# A nanobody against a PqqD family protein

A tyrosine stands on one strand of this site, its aromatic ring available for packing and its backbone for hydrogen bonds. It belongs to the target, a PqqD family protein from Chlorobiaceae, and the binder is a nanobody. All structures and changes in binding here are computed, not measured.

Target sequence: MSYQRSPDALHAEVNGSLILMNVESLAYFEFNDVAKRIWDLLSDGVLSEERIIAILVGEYDVEPERCQTAVATFLKQALEKGFLVKA

Starting nanobody: QVQLQESGGGLVQAGGSLRLSCAASAALSRFIVVGWYRQAPGKERAAAAAALGDTTFYAADSVKGRFTISRDNAKNTVYLQMNSLKPEDTAVYYCAAGDRYDPSVRYWGQGTQVTVSS

Backbone model:
Amino acid sequence: MSYQRSPDALHAEVNGSLILMNVESLAYFEFNDVAKRIWDLLSDGVLSEERIIAILVGEYDVEPERCQTAVATFLKQALEKGFLVKA
Amino acid sequence: QVQLQESGGGLVQAGGSLRLSCAASAALSRFIVVGWYRQAPGKERAAAAAALGDTTFYAADSVKGRFTISRDNAKNTVYLQMNSLKPEDTAVYYCAAGDRYDPSVRYWGQGTQVTVSS
Repeated sequence: MSYQRSPDALHAEVNGSLILMNVESLAYFEFNDVAKRIWDLLSDGVLSEERIIAILVGEYDVEPERCQTAVATFLKQALEKGFLVKA
Repeated sequence: QVQLQESGGGLVQAGGSLRLSCAASAALSRFIVVGWYRQAPGKERAAAAAALGDTTFYAADSVKGRFTISRDNAKNTVYLQMNSLKPEDTAVYYCAAGDRYDPSVRYWGQGTQVTVSS
């Protein structure tokens, strides 16, 4: 399954916090490190869940199973809140 | 209990300008996002312009370069400057805001009619 940024999603720093916002629903999410990195990876286009996991495992020196869970959790939330769309 | 009150709508000829105002019953620092949404006849409500924090701005493609969102913190008021108006801008315009501290809380005004005649 592949993902890309929603055209309705914005991000900004607000009072020292990095915020992701869907302008149509007014839903927002405060970034953590994993979410920020996934968002950045999608800046230029479409990536699969598997590719995102592979990149993060290589960058964070993290156990693959823990990484898979964190990525899956963020992708689910991001779809539900309208920050990402399936590509 | 935050209230938003729009004003400034009306009838205007194509090519004209209007400025909408949204008076808030709380300081604008209460809101993570403020925006203007519009619902044309027979259409779903959609974002026209919005500001996330002080520095990030959104405008729908149909209004880019024509609509500008701004604020006056001393008056707790958000503005939408609408220039070069077109008949397709005819809609009810709603002020909306998202609460800074509770992501599930959103505030909506009652709407103000803008009608652009050809």

Numbering is sequential along each chain, not by an antibody scheme. The tyrosine is Y28. Every residue named below from L10 to E30 is the target's, and every residue from I32 onward is the binder's. Each variant is built on the running best and compared with it.

## 1. L52E/D102Y/P103Y

Is L52E/D102Y/P103Y favourable or unfavourable for binding?

Prediction: Strongly unfavourable. No reliable pose emerges. In CDR2, L52 lies against target L10, H11, A12, V14 and M21, a mostly nonpolar patch that probably suits glutamate poorly. The new CDR3 tyrosines near target Y28 may share the blame.

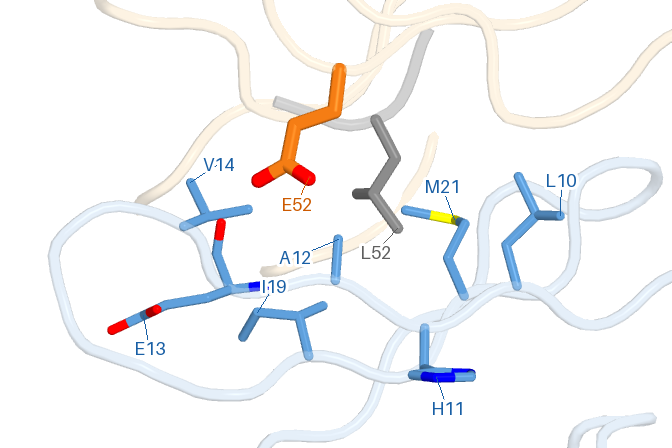
L52E, laid onto the earlier design's pose by target L10, A12, V14 and M21, with the old side chain gray, the new one orange and target residues blue. These views use one predicted model apiece and draw its polar contacts as dashes; the text goes by what most predictions agree on, which may be fewer bonds.

## 2. Y58L/R106K

Does Y58L/R106K gain or lose affinity?

Prediction: It loses a great deal, and its placement is uncertain. Y58 in CDR2 covers target L10 and V23, while R106 in CDR3 touches L26 and hydrogen-bonds to the S25 backbone. Both replacements are shorter, and either could weaken the fit.

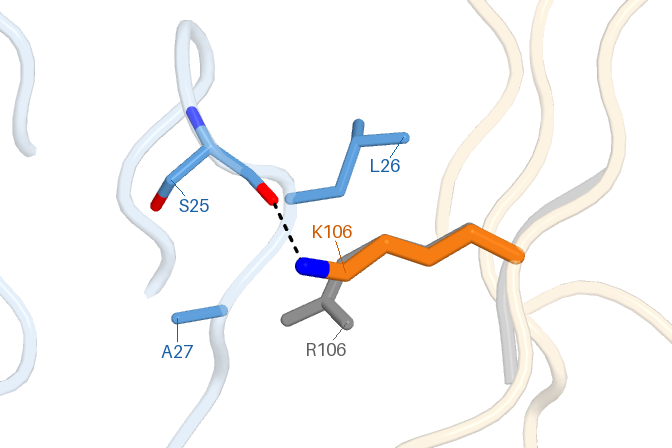
R106K beside target S25, L26 and A27.

## 3. P103N

Would ordering P103N give a better binder?

Prediction: Yes, a better one. Proline rests on target Y28, whereas asparagine pairs backbone to backbone with it and touches F29. Neighbouring S104 gains a bond to the L26 backbone, though R100 loses its bond to Y28. Removing proline frees a backbone NH and may let CDR3 settle along the strand. P103N is carried forward.

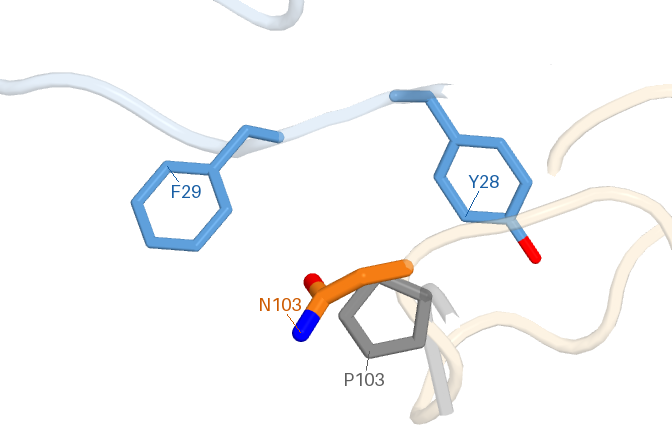
P103N beside target Y28 and F29.

## 4. L52M/S104N

Does L52M/S104N improve the binder?

Prediction: No, it makes it worse. Methionine touches the same target residues as leucine, but N104 merely leans on L26, giving up serine's bond to that backbone. The lost bond is a plausible cause, although methionine's flexibility could also cost something.

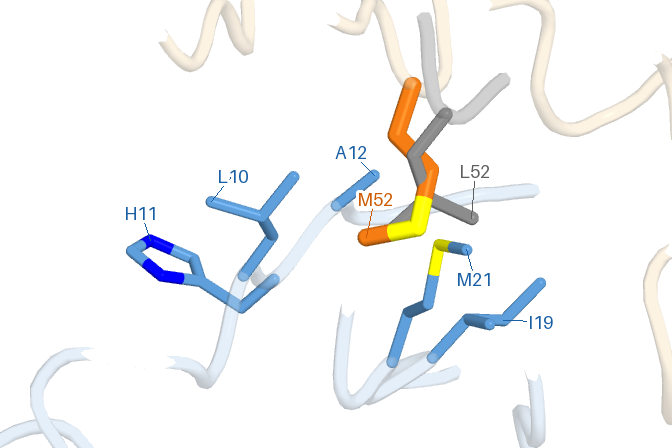
L52M against target L10, H11, A12, I19 and M21.

## 5. G98W/S104Q

Does G98W/S104Q retain, exceed or fall short of the running best's binding?

Prediction: It falls far short. W98 in CDR3 reaches target M21 and L26, but Q104 loses serine's bonds to L26 and Y28. N103 and V105 also lose their backbone pairing with the target. The added packing apparently cannot repay a displaced loop.

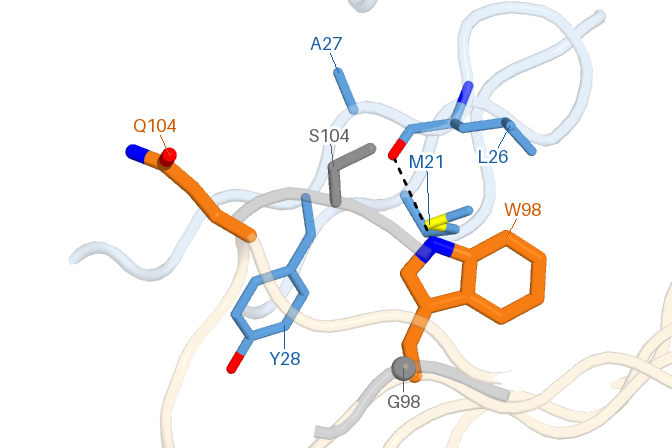
G98W/S104Q near target M21, L26 and Y28.

## 6. T56I

Is T56I favourable for binding?

Prediction: No, unfavourable. The hydroxyl of T56 in CDR2 bonds to the target's H11 backbone. Isoleucine cannot do this and touches A12 instead, while framework A47 loses its bond to E24. Position 56 appears to need its polar group.

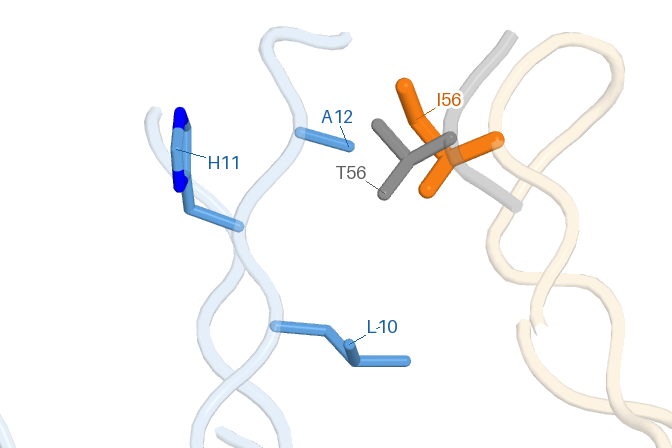
T56I beside target L10, H11 and A12.

## 7. D102L

Does affinity rise or fall with D102L?

Prediction: It falls. Both side chains only graze target Y28, so leucine finds little to bury itself against. The bond from binder A47 to target E24 disappears, but local contacts do not explain the result.

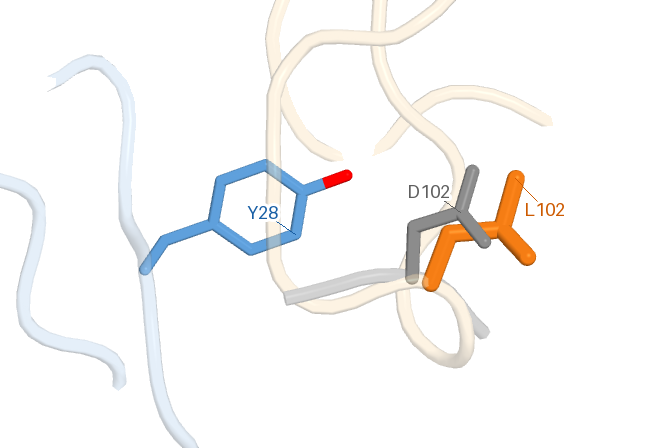
D102L near target Y28.

## 8. T56R/G98D/S104Y

Would T56R/G98D/S104Y be a better binder to order?

Prediction: No, a much worse one. R56 trades the bond to target H11 for contact with L10 and A12. D98 bonds to Y28, but Y104 loses serine's bonds and D99 releases Y28. Losses in both CDR2 and CDR3 probably outweigh the new bond.

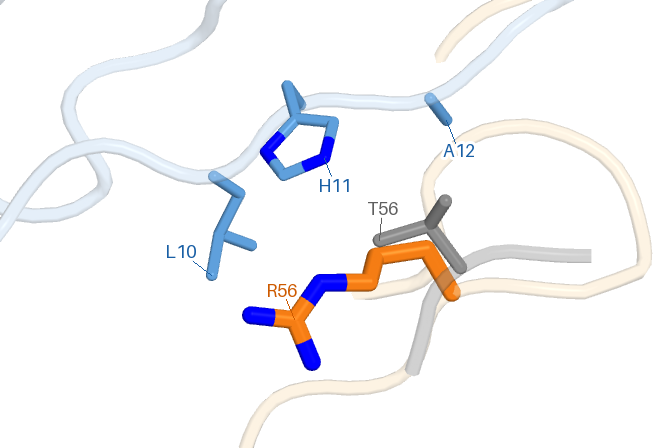
T56R beside target L10, H11 and A12.

## 9. D99Y/V105W

Does D99Y/V105W make a better binder?

Prediction: No, a far worse one. Position 99 keeps its bond to target Y28, which uses the binder's backbone. W105 reaches M21 but loses valine's backbone pairing with L26, and N103 and S104 lose bonds too. The added bulk may push CDR3 off the strand.

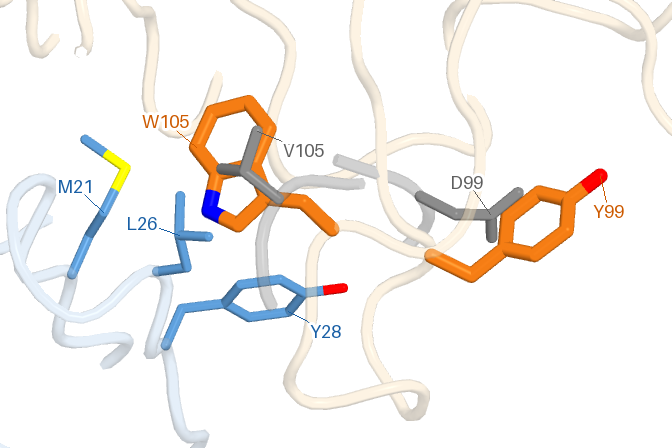
D99Y/V105W near target M21, L26 and Y28.

## 10. I32F

How does I32F compare with the running best in binding?

Prediction: It falls well short. I32 in CDR1 fits against target V14 and Y28. Phenylalanine keeps Y28 but swaps V14 for I19, and binder A47 loses its bond to E24. The larger ring may shift how the nanobody sits.

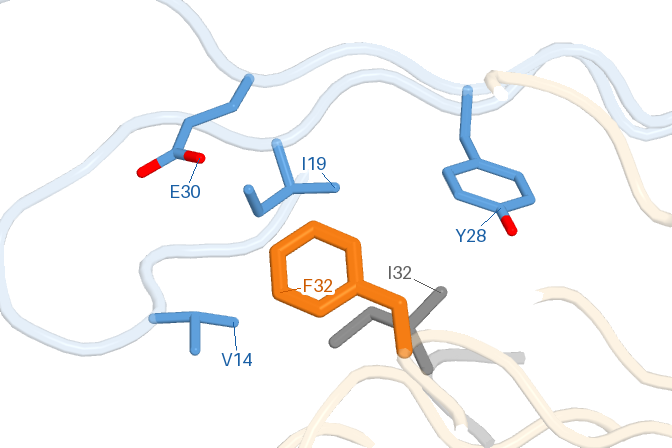
I32F among target V14, I19 and Y28.

## 11. T56L/D102P

Is T56L/D102P favourable or unfavourable?

Prediction: Very unfavourable. P102 gains a backbone bond to target Y28, but L56 drops the bond to H11 for packing on L10 and A12. Framework Y37 and A47 lose their bonds to the V23–E24 loop. This fits a need for threonine's hydroxyl, though proline may contribute.

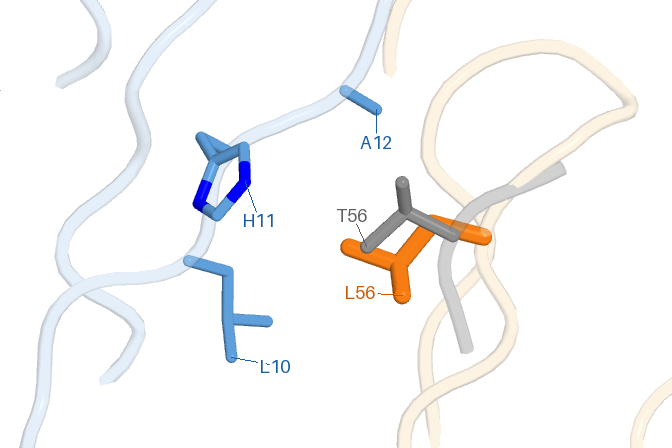
T56L beside target L10, H11 and A12.

## 12. G53V/A97S

Does G53V/A97S gain or lose affinity?

Prediction: It gains affinity. Glycine 53 in CDR2 makes no lasting contact, while valine meets target A12 and V14. Position 97 stays clear of the target either way. New nonpolar packing is the likelier cause, though it is not tested alone. Both mutations are carried forward.

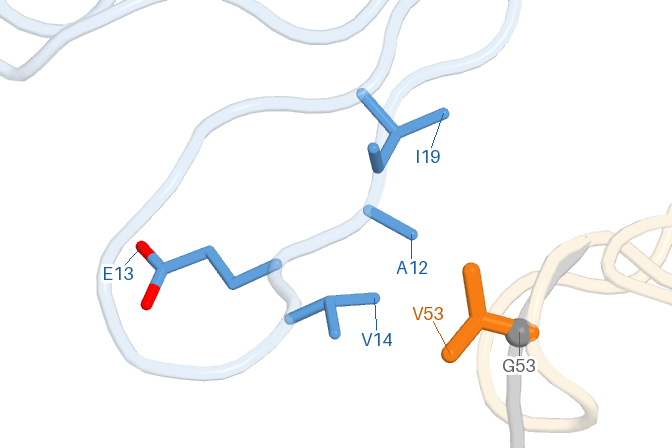
G53V beside target A12 and V14.

## 13. V33A

Would ordering V33A give a better binder?

Prediction: No, a far worse one. V33 in CDR1 spans target M21 and Y28, but alanine reaches only M21. N103 also loses its backbone pairing with Y28, bonding through its side chain instead. The smaller residue may leave a gap.

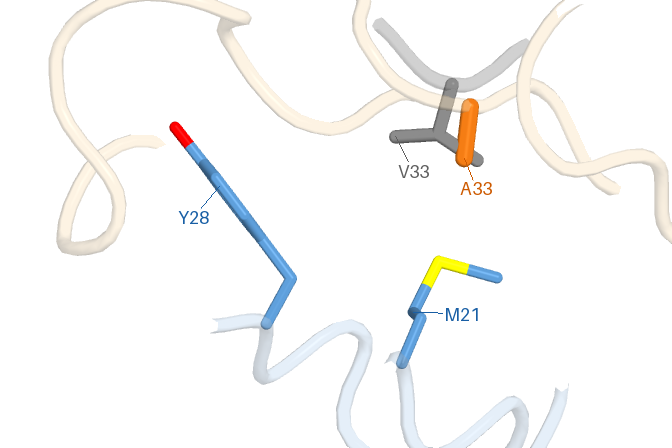
V33A beside target M21 and Y28.

## 14. V33A/T55I/G98A

Does V33A/T55I/G98A improve the binder?

Prediction: Yes, it does. A33 again loses target Y28, but A98 now packs against L26 and Y28, which glycine hardly reaches. In CDR2, I55 turns a glancing contact with A12 into packing. The methyl of A98 may make up for the trimmed valine, though I55 could matter as much. All three are carried forward.

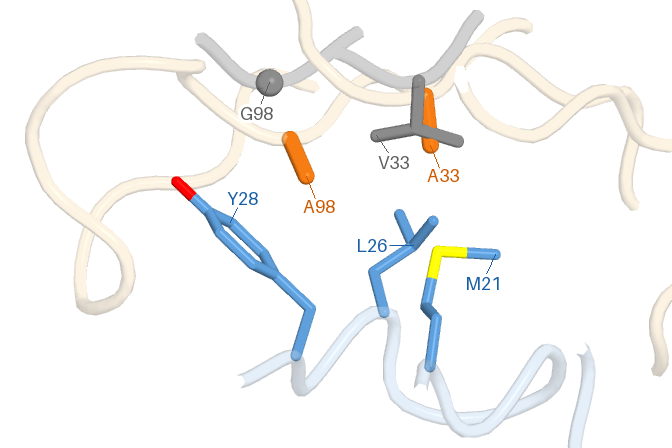
V33A and G98A near target M21, L26 and Y28.

## 15. I55V/A98W

Does I55V/A98W match, exceed or fall short of the running best?

Prediction: It falls short. The shorter V55 loses target A12. W98 keeps L26 and Y28, adds M21 and bonds to the L26 backbone, yet these extra contacts bring no net gain. Lost packing at 55 or crowding at 98 could be responsible.

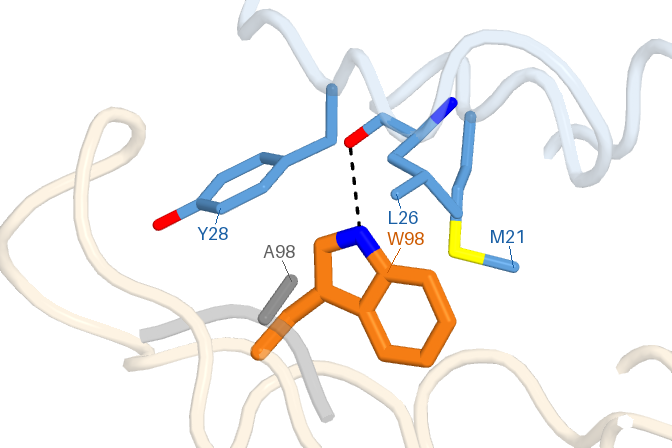
A98W against target M21, L26 and Y28.

## 16. N103K

Is N103K favourable or unfavourable for binding?

Prediction: Neither; it looks neutral. Lysine gives up asparagine's bond to the target's Y28 backbone but lies along Y28 and F29. This suggests the earlier gain owes more to removing proline than to asparagine itself. The running best keeps N103.

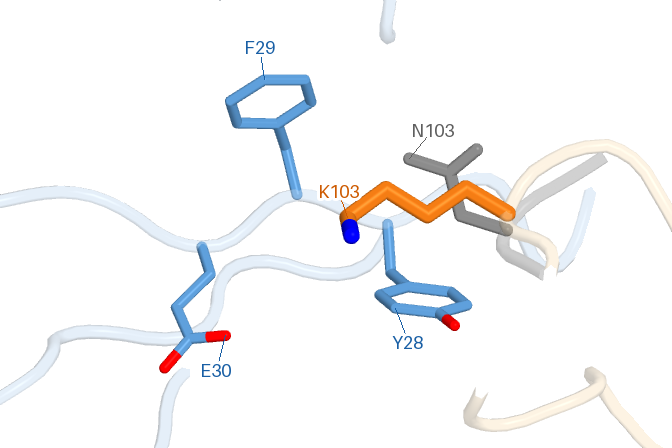
N103K near target Y28, F29 and E30.

## 17. A96M/A98V/D102M

Does A96M/A98V/D102M gain or lose affinity?

Prediction: It loses heavily. M96 reaches target L26, but V98 loses alanine's hold on L26 and Y28, and M102 makes no stable contact. D99 and N103 lose their bonds to Y28. Together, the mutations seem to distort CDR3.

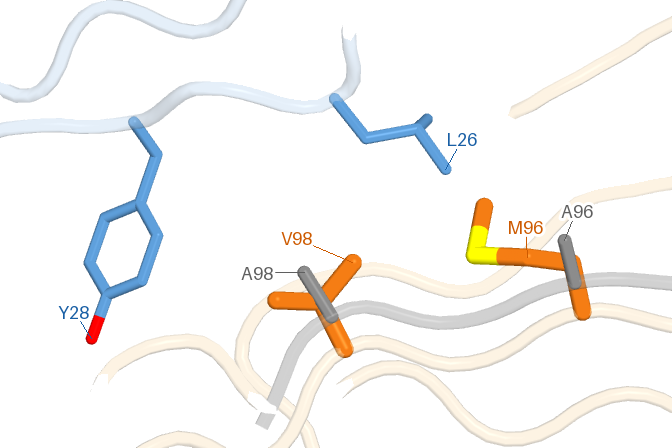
A96M and A98V near target L26 and Y28.

## 18. T56V/Y58M/D102G

Would ordering T56V/Y58M/D102G give a better binder?

Prediction: No, a much worse one, with no dependable pose. V56 lacks the hydroxyl that bonds to target H11, M58 removes the ring covering L10 and V23, and G102 may loosen CDR3. Their effects cannot be separated.

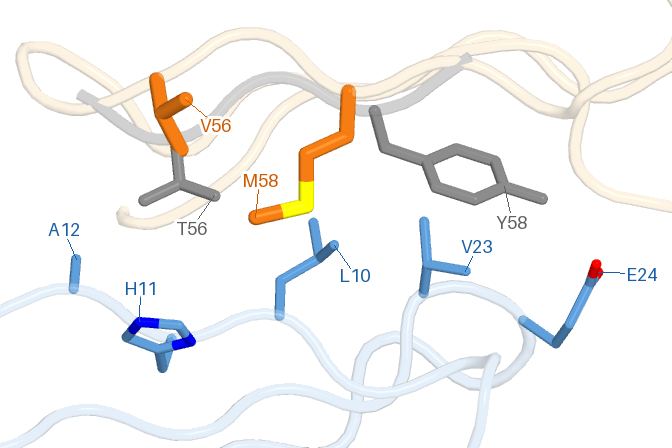
T56V and Y58M, laid onto the earlier design's pose, near target L10, H11 and V23.

## What this target wants

The overall best is variant 14, carrying V33A/G53V/T55I/A97S/G98A/P103N. It is predicted to bind far better than the starting nanobody, with a confidently modelled interface.

Final sequence: QVQLQESGGGLVQAGGSLRLSCAASAALSRFIAVGWYRQAPGKERAAAAAALVDITFYAADSVKGRFTISRDNAKNTVYLQMNSLKPEDTAVYYCASADRYDNSVRYWGQGTQVTVSS

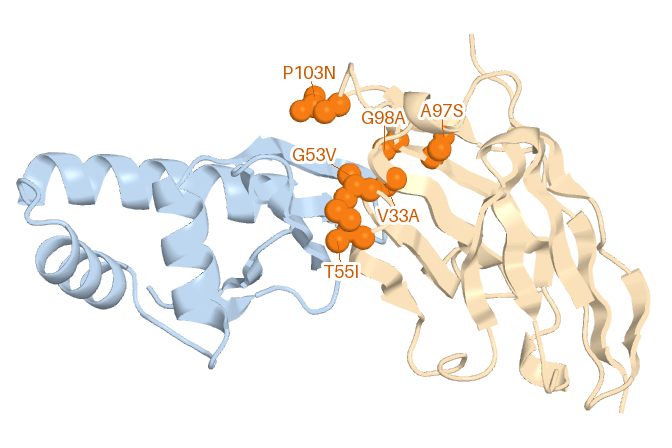
The final complex, with the target pale blue, the binder pale orange and side chains that differ from the start as orange spheres.

The predictions favor modest nonpolar side chains over the target's strands: I32 on I19 and Y28, L52 across L10, A12, I19 and M21, V53 on V14, and I55 on A12. A98 suits the space by L26 and Y28, while A33 is favored only together with I55 and A98. Y58 covers L10 and V23, and both variants replacing it, each with other mutations, lose a reliable pose.

Hydrogen bonds involving backbone atoms appear to hold this packing in place. Binder T56 bonds to target H11, framework Y37 and A47 to V23 and E24, and D99, R100 and N103 to Y28. The predictions favor threonine at 56, serine at 104, aspartate at 102, and asparagine or lysine over proline at 103. They argue against an aromatic ring at 32 and, less directly, against charge at 52 or bulk at 98, 104 and 105. Extra contacts are not expected to help when they cost the hydrogen bonds along the target's L26–Y28 strand.